Client: A phenylalanine on a mostly nonpolar helix dominates this site, and the binder's loops gather around it. Which proteins are involved?

Consultant: The target is a YHS domain-containing protein from Alphaproteobacteria, and the binder is a nanobody. Both are numbered sequentially along the chains shown, not by an antibody scheme.

Target sequence: MKSWPEKKTWMCLSLVLTLHLCVFAGDSLARPQVFVPDTISGYAIGGHDPVSYFVDSRPRQGSRRYEFKWGGAEWIFVNEGNLAAFQRDPDAYAPLFAGCGGYALSEGFAAAGNPFIYAIVEGKLVFFHSVVNRFLFLVNGTQLMKAAQENAATVGCIPEL

Starting binder sequence: QVQLQESGGGLVMTGGSLRLSCAVSGRTFSLYAVAWFRQAPGKEREFVSGMLWDEDFTYSADSVKDRFTISRDKTKNTVYLQMNSLKPEDTAVYYCAADRGGPGGIVTLLSDFDYWGQGTQVTVSS

Predicted complex (target, then binder):
Amino acid sequence: MKSWPEKKTWMCLSLVLTLHLCVFAGDSLARPQVFVPDTISGYAIGGHDPVSYFVDSRPRQGSRRYEFKWGGAEWIFVNEGNLAAFQRDPDAYAPLFAGCGGYALSEGFAAAGNPFIYAIVEGKLVFFHSVVNRFLFLVNGTQLMKAAQENAATVGCIPEL
Amino acid sequence: QVQLQESGGGLVMTGGSLRLSCAVSGRTFSLYAVAWFRQAPGKEREFVSGMLWDEDFTYSADSVKDRFTISRDKTKNTVYLQMNSLKPEDTAVYYCAADRGGPGGIVTLLSDFDYWGQGTQVTVSS
């Protein structure tokens, strides 16, 4: 009966490997972003299509015909293609920091991001409260991006209504 | 397209002054910002001073904010850097750069402004 000691040894090794894989898989899971819907429109980011920032190089108003619920809010899109792209990978297109201003967050506080005042930084959409804040952020961009990401862990980034 | 041409660099004694000029030509109506950068030998390029094209706003790095002033002559489409109380550590190649604010805004980090001049050497001797 050689199966008993080998099974116990295999089970212990398997448990350790499984625990490591679970920890790594847990650590690699995307953290959900929670968006506060715009109080007037009822949509995330004021009803602007998040994909349009990338494919059209500007915010475009979405249509109620193309809707998707994600991150605690309804999202609307210009067309079926943009809807499908967002459904496939929402985090690729949704603004960082739940739509909070990147500069204010880098300074340690939450401020509403304006969907018309934005930049794409290292392939990610970032909103700002003002054109001055955007300028200040991008002048020190590497440093302030790091600071904003660090502060996002401790500052509840829910833009003011 | 936008073209940038720096001038006004040279050799100056410690404590002296220089004024750099950046002639901005081409399709300037869509510019977002213009800024001066510098690069000393063996160092990375760093931001010096910048301004918004359509807003009354300027900003300078802490190391120069009391000594350097950025300004613009709208009639000549020329951006200036007035450098006072120059120190040996100000020795560098100075670049003028301009940005259109790529997909509806500035797309990237400091080094990725859309347009760059050729640079002008500033040397501050003891």

That phenylalanine is the target's F135. In the starting model it meets the binder's Y32, A33, F47, L52, F57 and Y59. Beside it lie the target's charged R134 and a strand running from Y118 to V121, which the binder's third loop approaches. The structures and the binding effects are all computed, not measured, and may be wrong.

Client: The starting design is the first parent. What happens with the replacements E55P and F57L, both in the binder's second loop?

Consultant: The pair ranks far worse, so the parent stays. In the parent, E55 packs against the target's V131, while F57 covers V132, F135 and L136. The variant's pose is too uncertain to read new contacts. Leucine is smaller than phenylalanine and has no ring, which may weaken that cover, but the trial can't separate the two replacements.

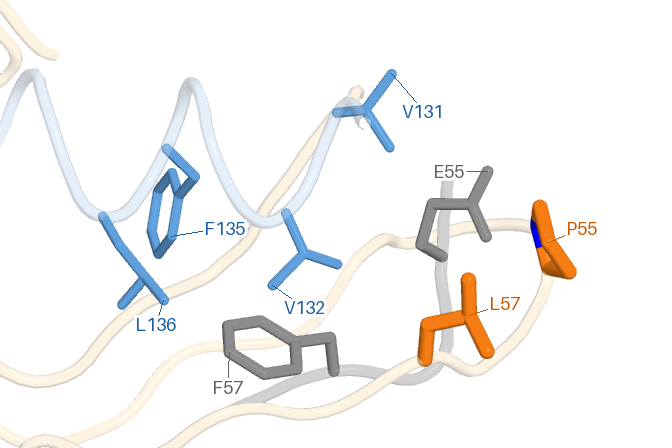
E55P and F57L in orange, the old side chains in gray, and the target's V131, V132, F135 and L136 in blue. Throughout, dashed lines are the polar contacts of just the one model drawn; a bond that most other predictions lack is treated as absent in the text.

Client: Next come two prolines, Y59P in the second loop and I106P in the third. How do they fare?

Consultant: Binding is predicted to be strongly impaired, and the parent is kept. Y59 rests on the target's F135 and L136; I106 only grazes I120. No trustworthy pose shows what replaces those contacts. Proline lacks tyrosine's aromatic ring, a plausible loss at 59, though either replacement could be responsible.

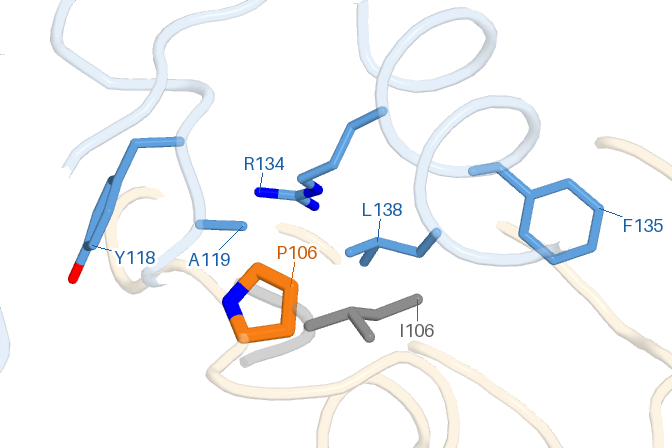
I106P near the target's Y118, A119, R134, F135 and L138.

Client: What about Y59F alone, which keeps the ring and removes only the hydroxyl?

Consultant: It ranks far worse, and the parent is unchanged. The parent's listed contacts here are packing on the target's F135 and L136, which a phenylalanine might be expected to keep. They don't explain the size of the drop, and the new pose is unreliable. Because this replacement stands alone, the hydroxyl itself appears to matter.

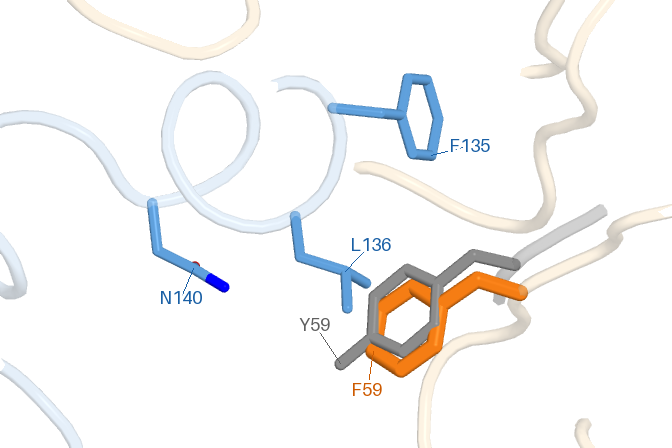
Y59F beside the target's F135, L136 and N140.

Client: Now three together: L52A in the second loop, with I106L and T108V in the third?

Consultant: This trial also ranks far worse and isn't carried forward. L52 packs on the target's V131, V132 and F135, whereas I106 and T108 make only slight contacts, with I120 and with I120 and L138. The new contacts can't be read with confidence. Alanine's smaller side chain probably covers less of the nonpolar patch, but the blame can't be assigned to one position.

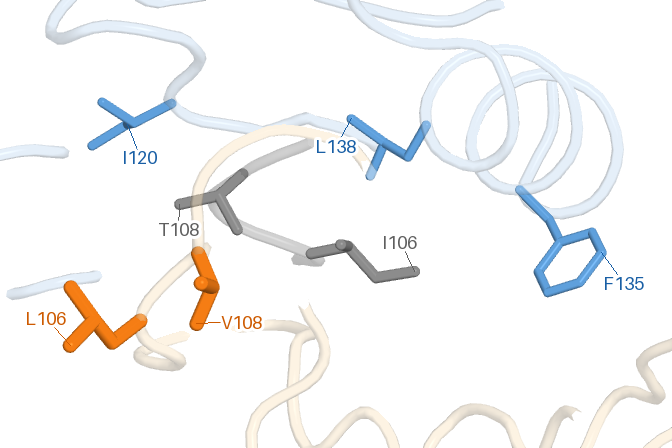
I106L and T108V, laid onto the earlier design's pose, with the target's I120, F135 and L138.

Client: And Y59R, P103V and T108A as a set?

Consultant: The set is predicted to impair binding severely, so the parent remains. Y59 packs on the target's F135 and L136, P103 makes a backbone H-bond to Y118, and T108 lightly touches I120 and L138. Again, no dependable pose shows their replacements. Arginine's charge seems a poor match for F135 and L136, although the other two changes may contribute.

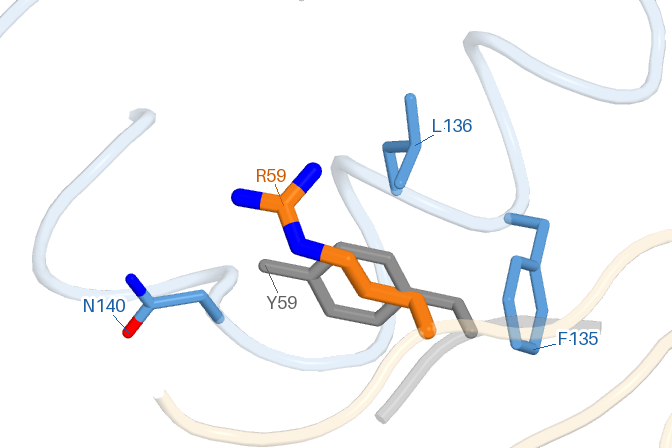
Y59R with the target's F135, L136 and N140.

Client: Suppose P103 alone becomes tryptophan, P103W?

Consultant: It ranks about level with the parent, which stays in place. P103's backbone H-bond to the target's Y118 gives way to a light touch on the same residue, while the binder's Y59 gains packing on V139. That gain may offset the loss.

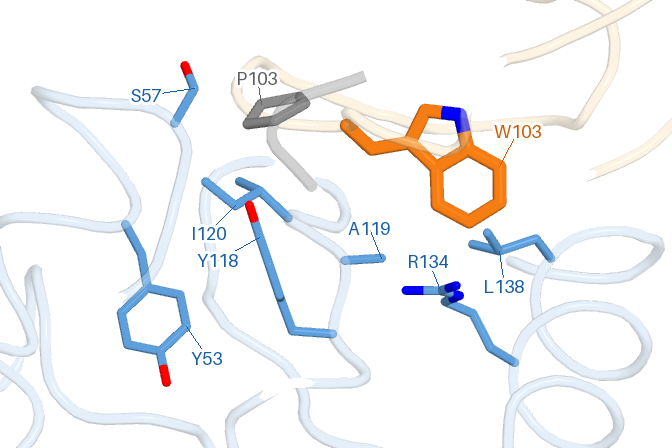
P103W among the target's Y53, S57, Y118, A119, I120, R134 and L138.

Client: What do L52I, Y59M and I106V do together?

Consultant: They rank worse, and the parent is retained. I52 still packs on the target's V132 and F135 but loses V131. M59 covers L136 and V139 instead of F135 and L136, and V106 brushes Y118 rather than I120. P103 also loses its backbone H-bond to Y118. Methionine is nonpolar but not aromatic, which may suit F135 less well; the trial doesn't isolate it.

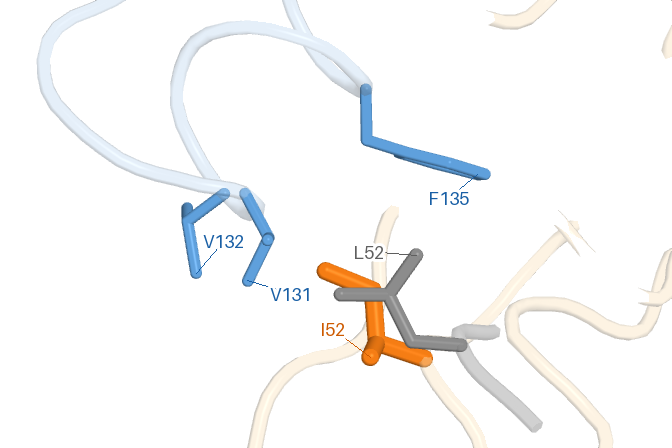
L52I beside the target's V131, V132 and F135.

Client: F57R puts a positive charge in the second loop. Its effect?

Consultant: It ranks far worse, leaving the parent as it was. F57 packs on the target's V132, F135 and L136, all nonpolar. Where R57 settles can't be modelled reliably, but a charged side chain probably fits that surface poorly. Here the replacement is tested alone.

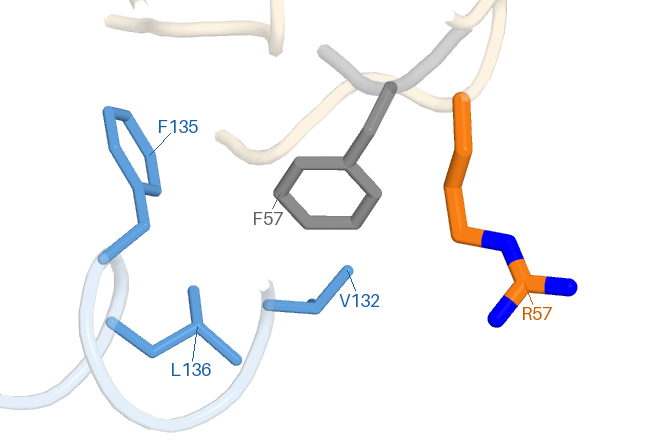
F57R facing the target's V132, F135 and L136.

Client: In the third loop, what does L110Y do?

Consultant: This replacement ranks better and becomes the new parent. L110 only skims the target's L138 and V139; Y110 packs on G141, and Y59 adds packing on V139. The larger aromatic side chain may simply reach more of the surface.

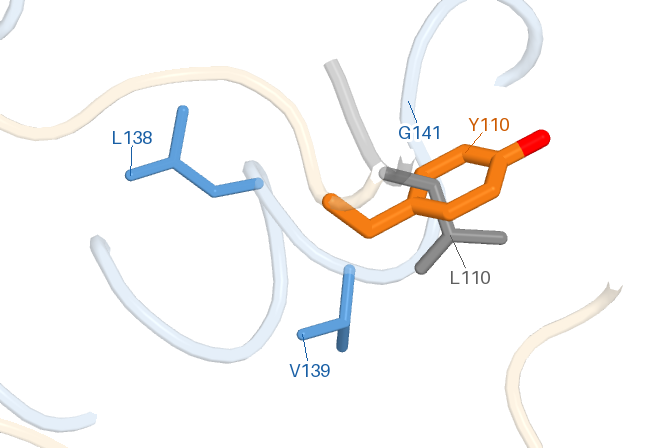
L110Y near the target's L138, V139 and G141.

Client: With Y110 in the parent, what follows from G104W, V107A and Y110W?

Consultant: Binding is predicted to be far weaker, and the parent holds. W110 gains an H-bond to the backbone of the target's L138 and packs on L138 and V139, but loses G141. Meanwhile W104 packs on the target's R58 in place of G104's backbone H-bond to Y118, and A107 swaps packing on L138 for slight contacts with Y118, A119 and I120. The smaller alanine may give up useful cover, but no single culprit emerges.

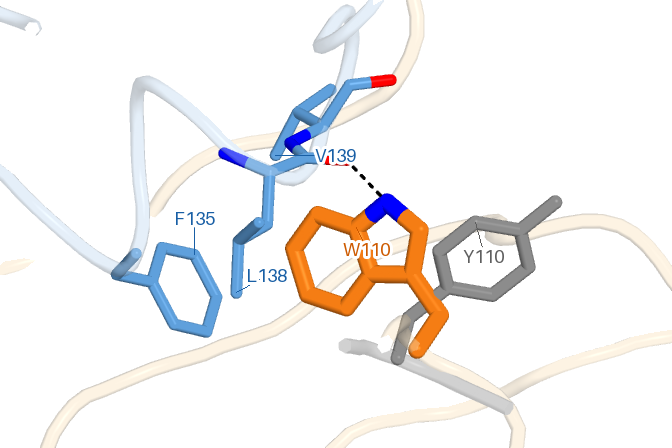
Y110W, with the old binder laid onto the new pose, and the target's F135, L138 and V139.

Client: How about E55I, I106V and S111G?

Consultant: Together they rank better, and all three enter the parent. The contacts offer little explanation: I55 touches the target's V131 as lightly as E55 does, V106 trades packing on S57 and Y118 for a light touch on I120, and G111 gains only slight contact with L138. Removing a charge beside nonpolar V131 may help, but the credit can't be divided.

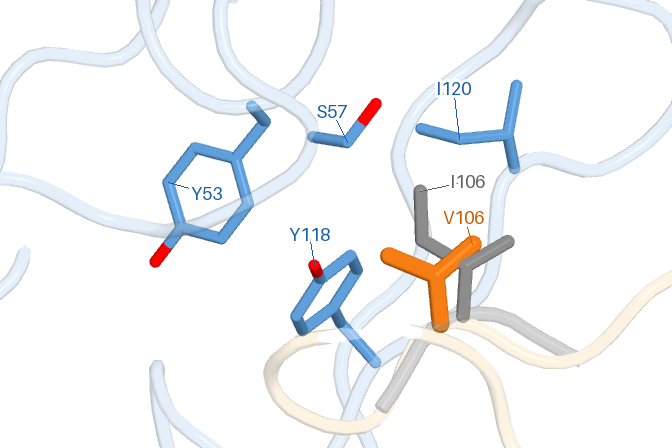
I106V with the target's Y53, S57, Y118 and I120.

Client: Then Y110K with D114A?

Consultant: The combination ranks worse and is left out of the parent. Y110 packs on the target's V121, G141 and T142, while K110 merely brushes E122. Y59 also loses its H-bond to N140 and its packing there. D114 has no steady target contact before or after. Lysine's attraction to the acidic E122 apparently doesn't make up for the lost tyrosine packing, though D114A can't be excluded.

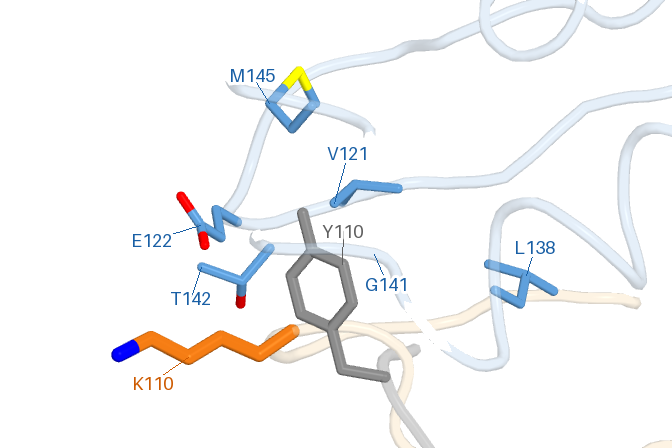
Y110K with the target's V121, E122, L138, G141, T142 and M145.

Client: What about two threonines early in the third loop, R100T and G101T?

Consultant: They are predicted to improve binding, and both join the parent. T101 gains an H-bond to the target's R134; position 100 has no steady target contact either way. P103 now packs on the target's I117 and makes backbone H-bonds with Y118 and R134. Threonine's polar side chain suits a charged arginine, a likely part of the gain, though the two replacements arrive together.

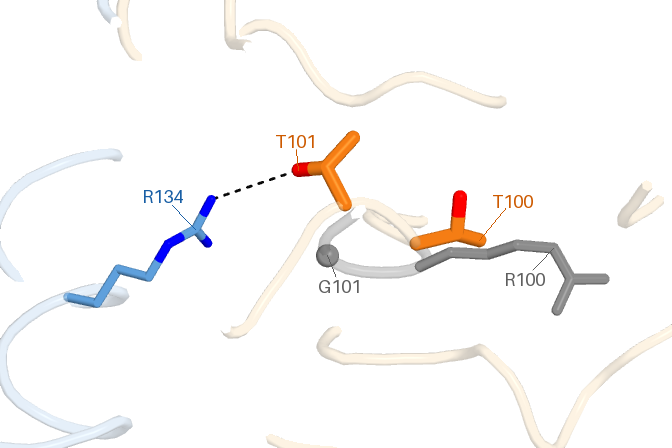
R100T and G101T near the target's R134.

Client: Does F113Y change anything?

Consultant: Hardly: it ranks about the same, and the parent keeps F113. Packing on the target's V139 becomes a slight contact with F135, and Y59 loses its packing on F135 and its H-bond to N140. Those losses would suggest a decline, so the contacts don't explain the near tie.

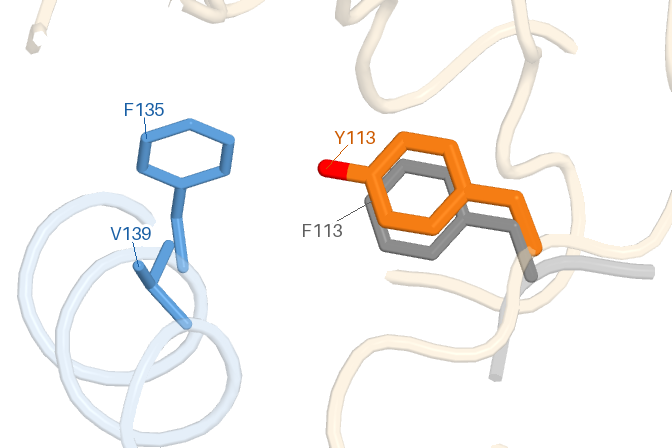
F113Y beside the target's F135 and V139.

Client: G105 has no side chain. What if it becomes tyrosine, G105Y?

Consultant: The variant ranks worse, so G105 stays in the parent. Its backbone H-bonds with the backbones of the target's Y118 and I120 disappear, leaving light touches on F116, Y118 and R134. G102 gains a backbone H-bond to R134, but Y32 loses packing on R134 and F135, and Y59 on F135. Tyrosine's bulk probably disturbs the close approach to the strand.

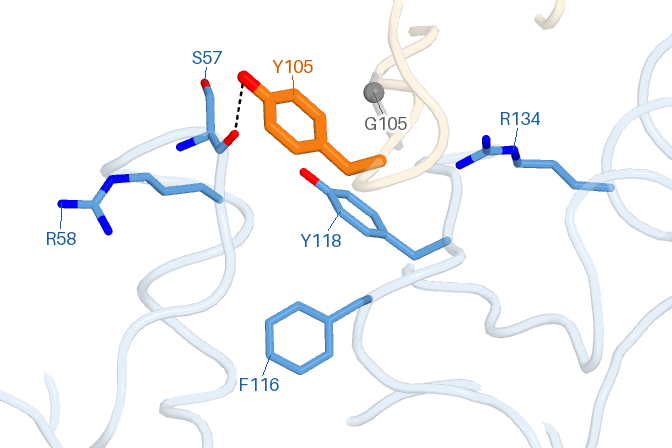
G105Y, with the old binder laid onto the new pose, and the target's S57, R58, F116, Y118 and R134.

Client: And T101W, at one of the newer threonines?

Consultant: That ranks worse, and T101 remains. W101 packs on the target's V131 but gives up the H-bond to R134. The binder's D99 loses its salt bridge with R134, L52 its packing on V131, and Y59 its packing on F135. The large, mostly nonpolar tryptophan appears to be a poor exchange for threonine beside R134.

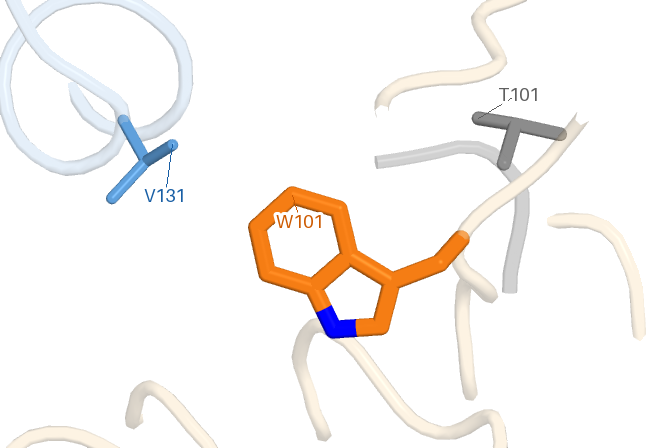
T101W, with the old binder laid onto the new pose, and the target's V131.

Client: What becomes of the parent with Y32F, G104N and Y110G?

Consultant: It ranks far worse, and none of the three is kept. Y32 H-bonds to the backbones of the target's V131 and F135 and packs on R134 and F135; F32 packs only on V131. N104 gains packing on Y118, but G110 barely meets T142, where Y110 packs on V121, F137, G141, T142 and M145. F47 also loses F135, and Y59 its H-bond to N140. Glycine has no side chain to fill Y110's place, a likely but not isolated cause.

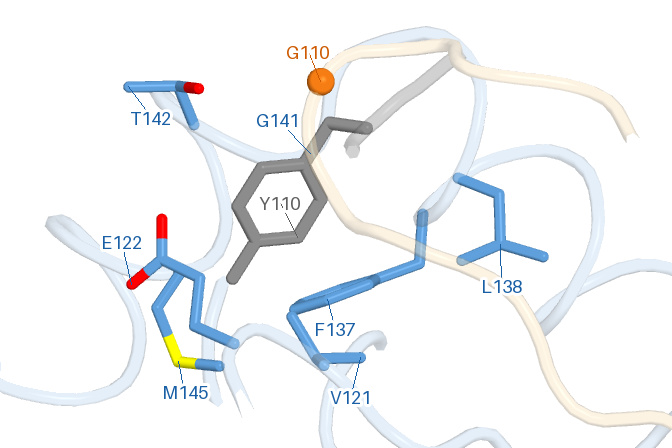
Y110G with the target's V121, E122, F137, L138, G141, T142 and M145.

Client: Finally, G105L?

Consultant: It is predicted to impair binding greatly, and the parent stands. G105's backbone H-bonds with the target's Y118 and I120 give way to packing on S57. P103 loses its backbone H-bond with Y118 and its packing on I117, and Y110 loses V121. As with tyrosine, added bulk at 105 seems incompatible with the strand contacts.

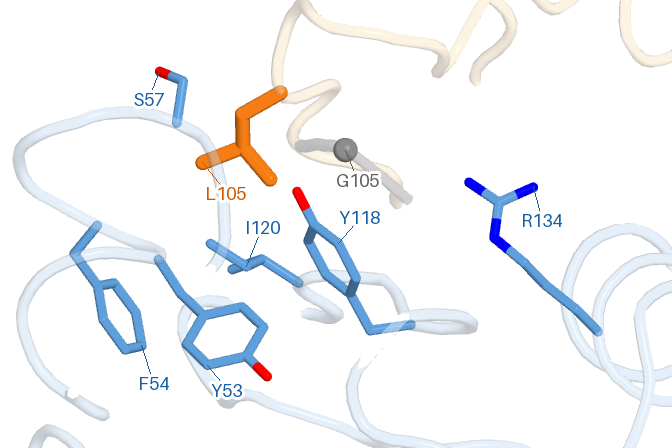
G105L near the target's Y53, F54, S57, Y118, I120 and R134.

Client: So which design comes out on top?

Consultant: The parent from the R100T and G101T trial. It carries E55I, R100T, G101T, I106V, L110Y and S111G, and is predicted to bind far better than the starting design.

Final binder sequence: QVQLQESGGGLVMTGGSLRLSCAVSGRTFSLYAVAWFRQAPGKEREFVSGMLWDIDFTYSADSVKDRFTISRDKTKNTVYLQMNSLKPEDTAVYYCAADTTGPGGVVTLYGDFDYWGQGTQVTVSS

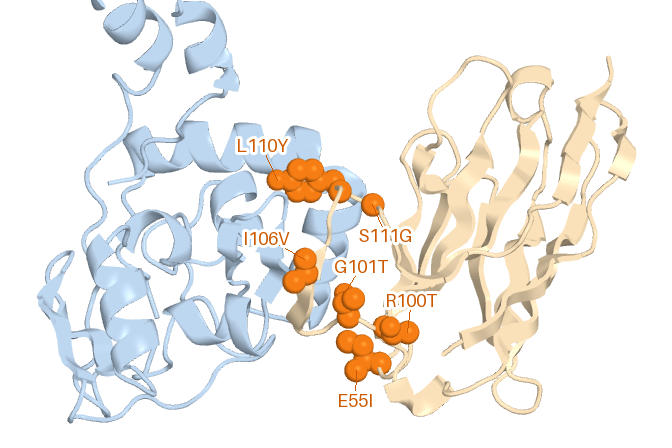
The whole final complex, with the target in pale blue, the binder in pale orange, and the side chains that differ from the start as orange spheres.

Client: What does this target want from a binder, then?

Consultant: The predictions favor a nonpolar, largely aromatic surface around the target's F135. Keep F57: arginine fails there alone, and leucine fails alongside E55P. Keep Y59, hydroxyl included, since even phenylalanine ranks far worse. L52 looks useful, though alanine and isoleucine were tried there only in company. At 110, tyrosine beats leucine on its own; tryptophan, lysine and glycine all accompany losses, but never alone.

Beside the target's R134, favor small polar or acidic side chains: T101 and D99 both engage it, and tryptophan at 101 ranks worse. Against the strand at Y118 and I120, keep G105, because both bulky replacements lose. Positions 103 and 113 look more forgiving, each having tolerated one aromatic swap. Above all, avoid placing charge against the nonpolar helix, trimming its aromatic cover, or crowding the backbone contacts with the strand.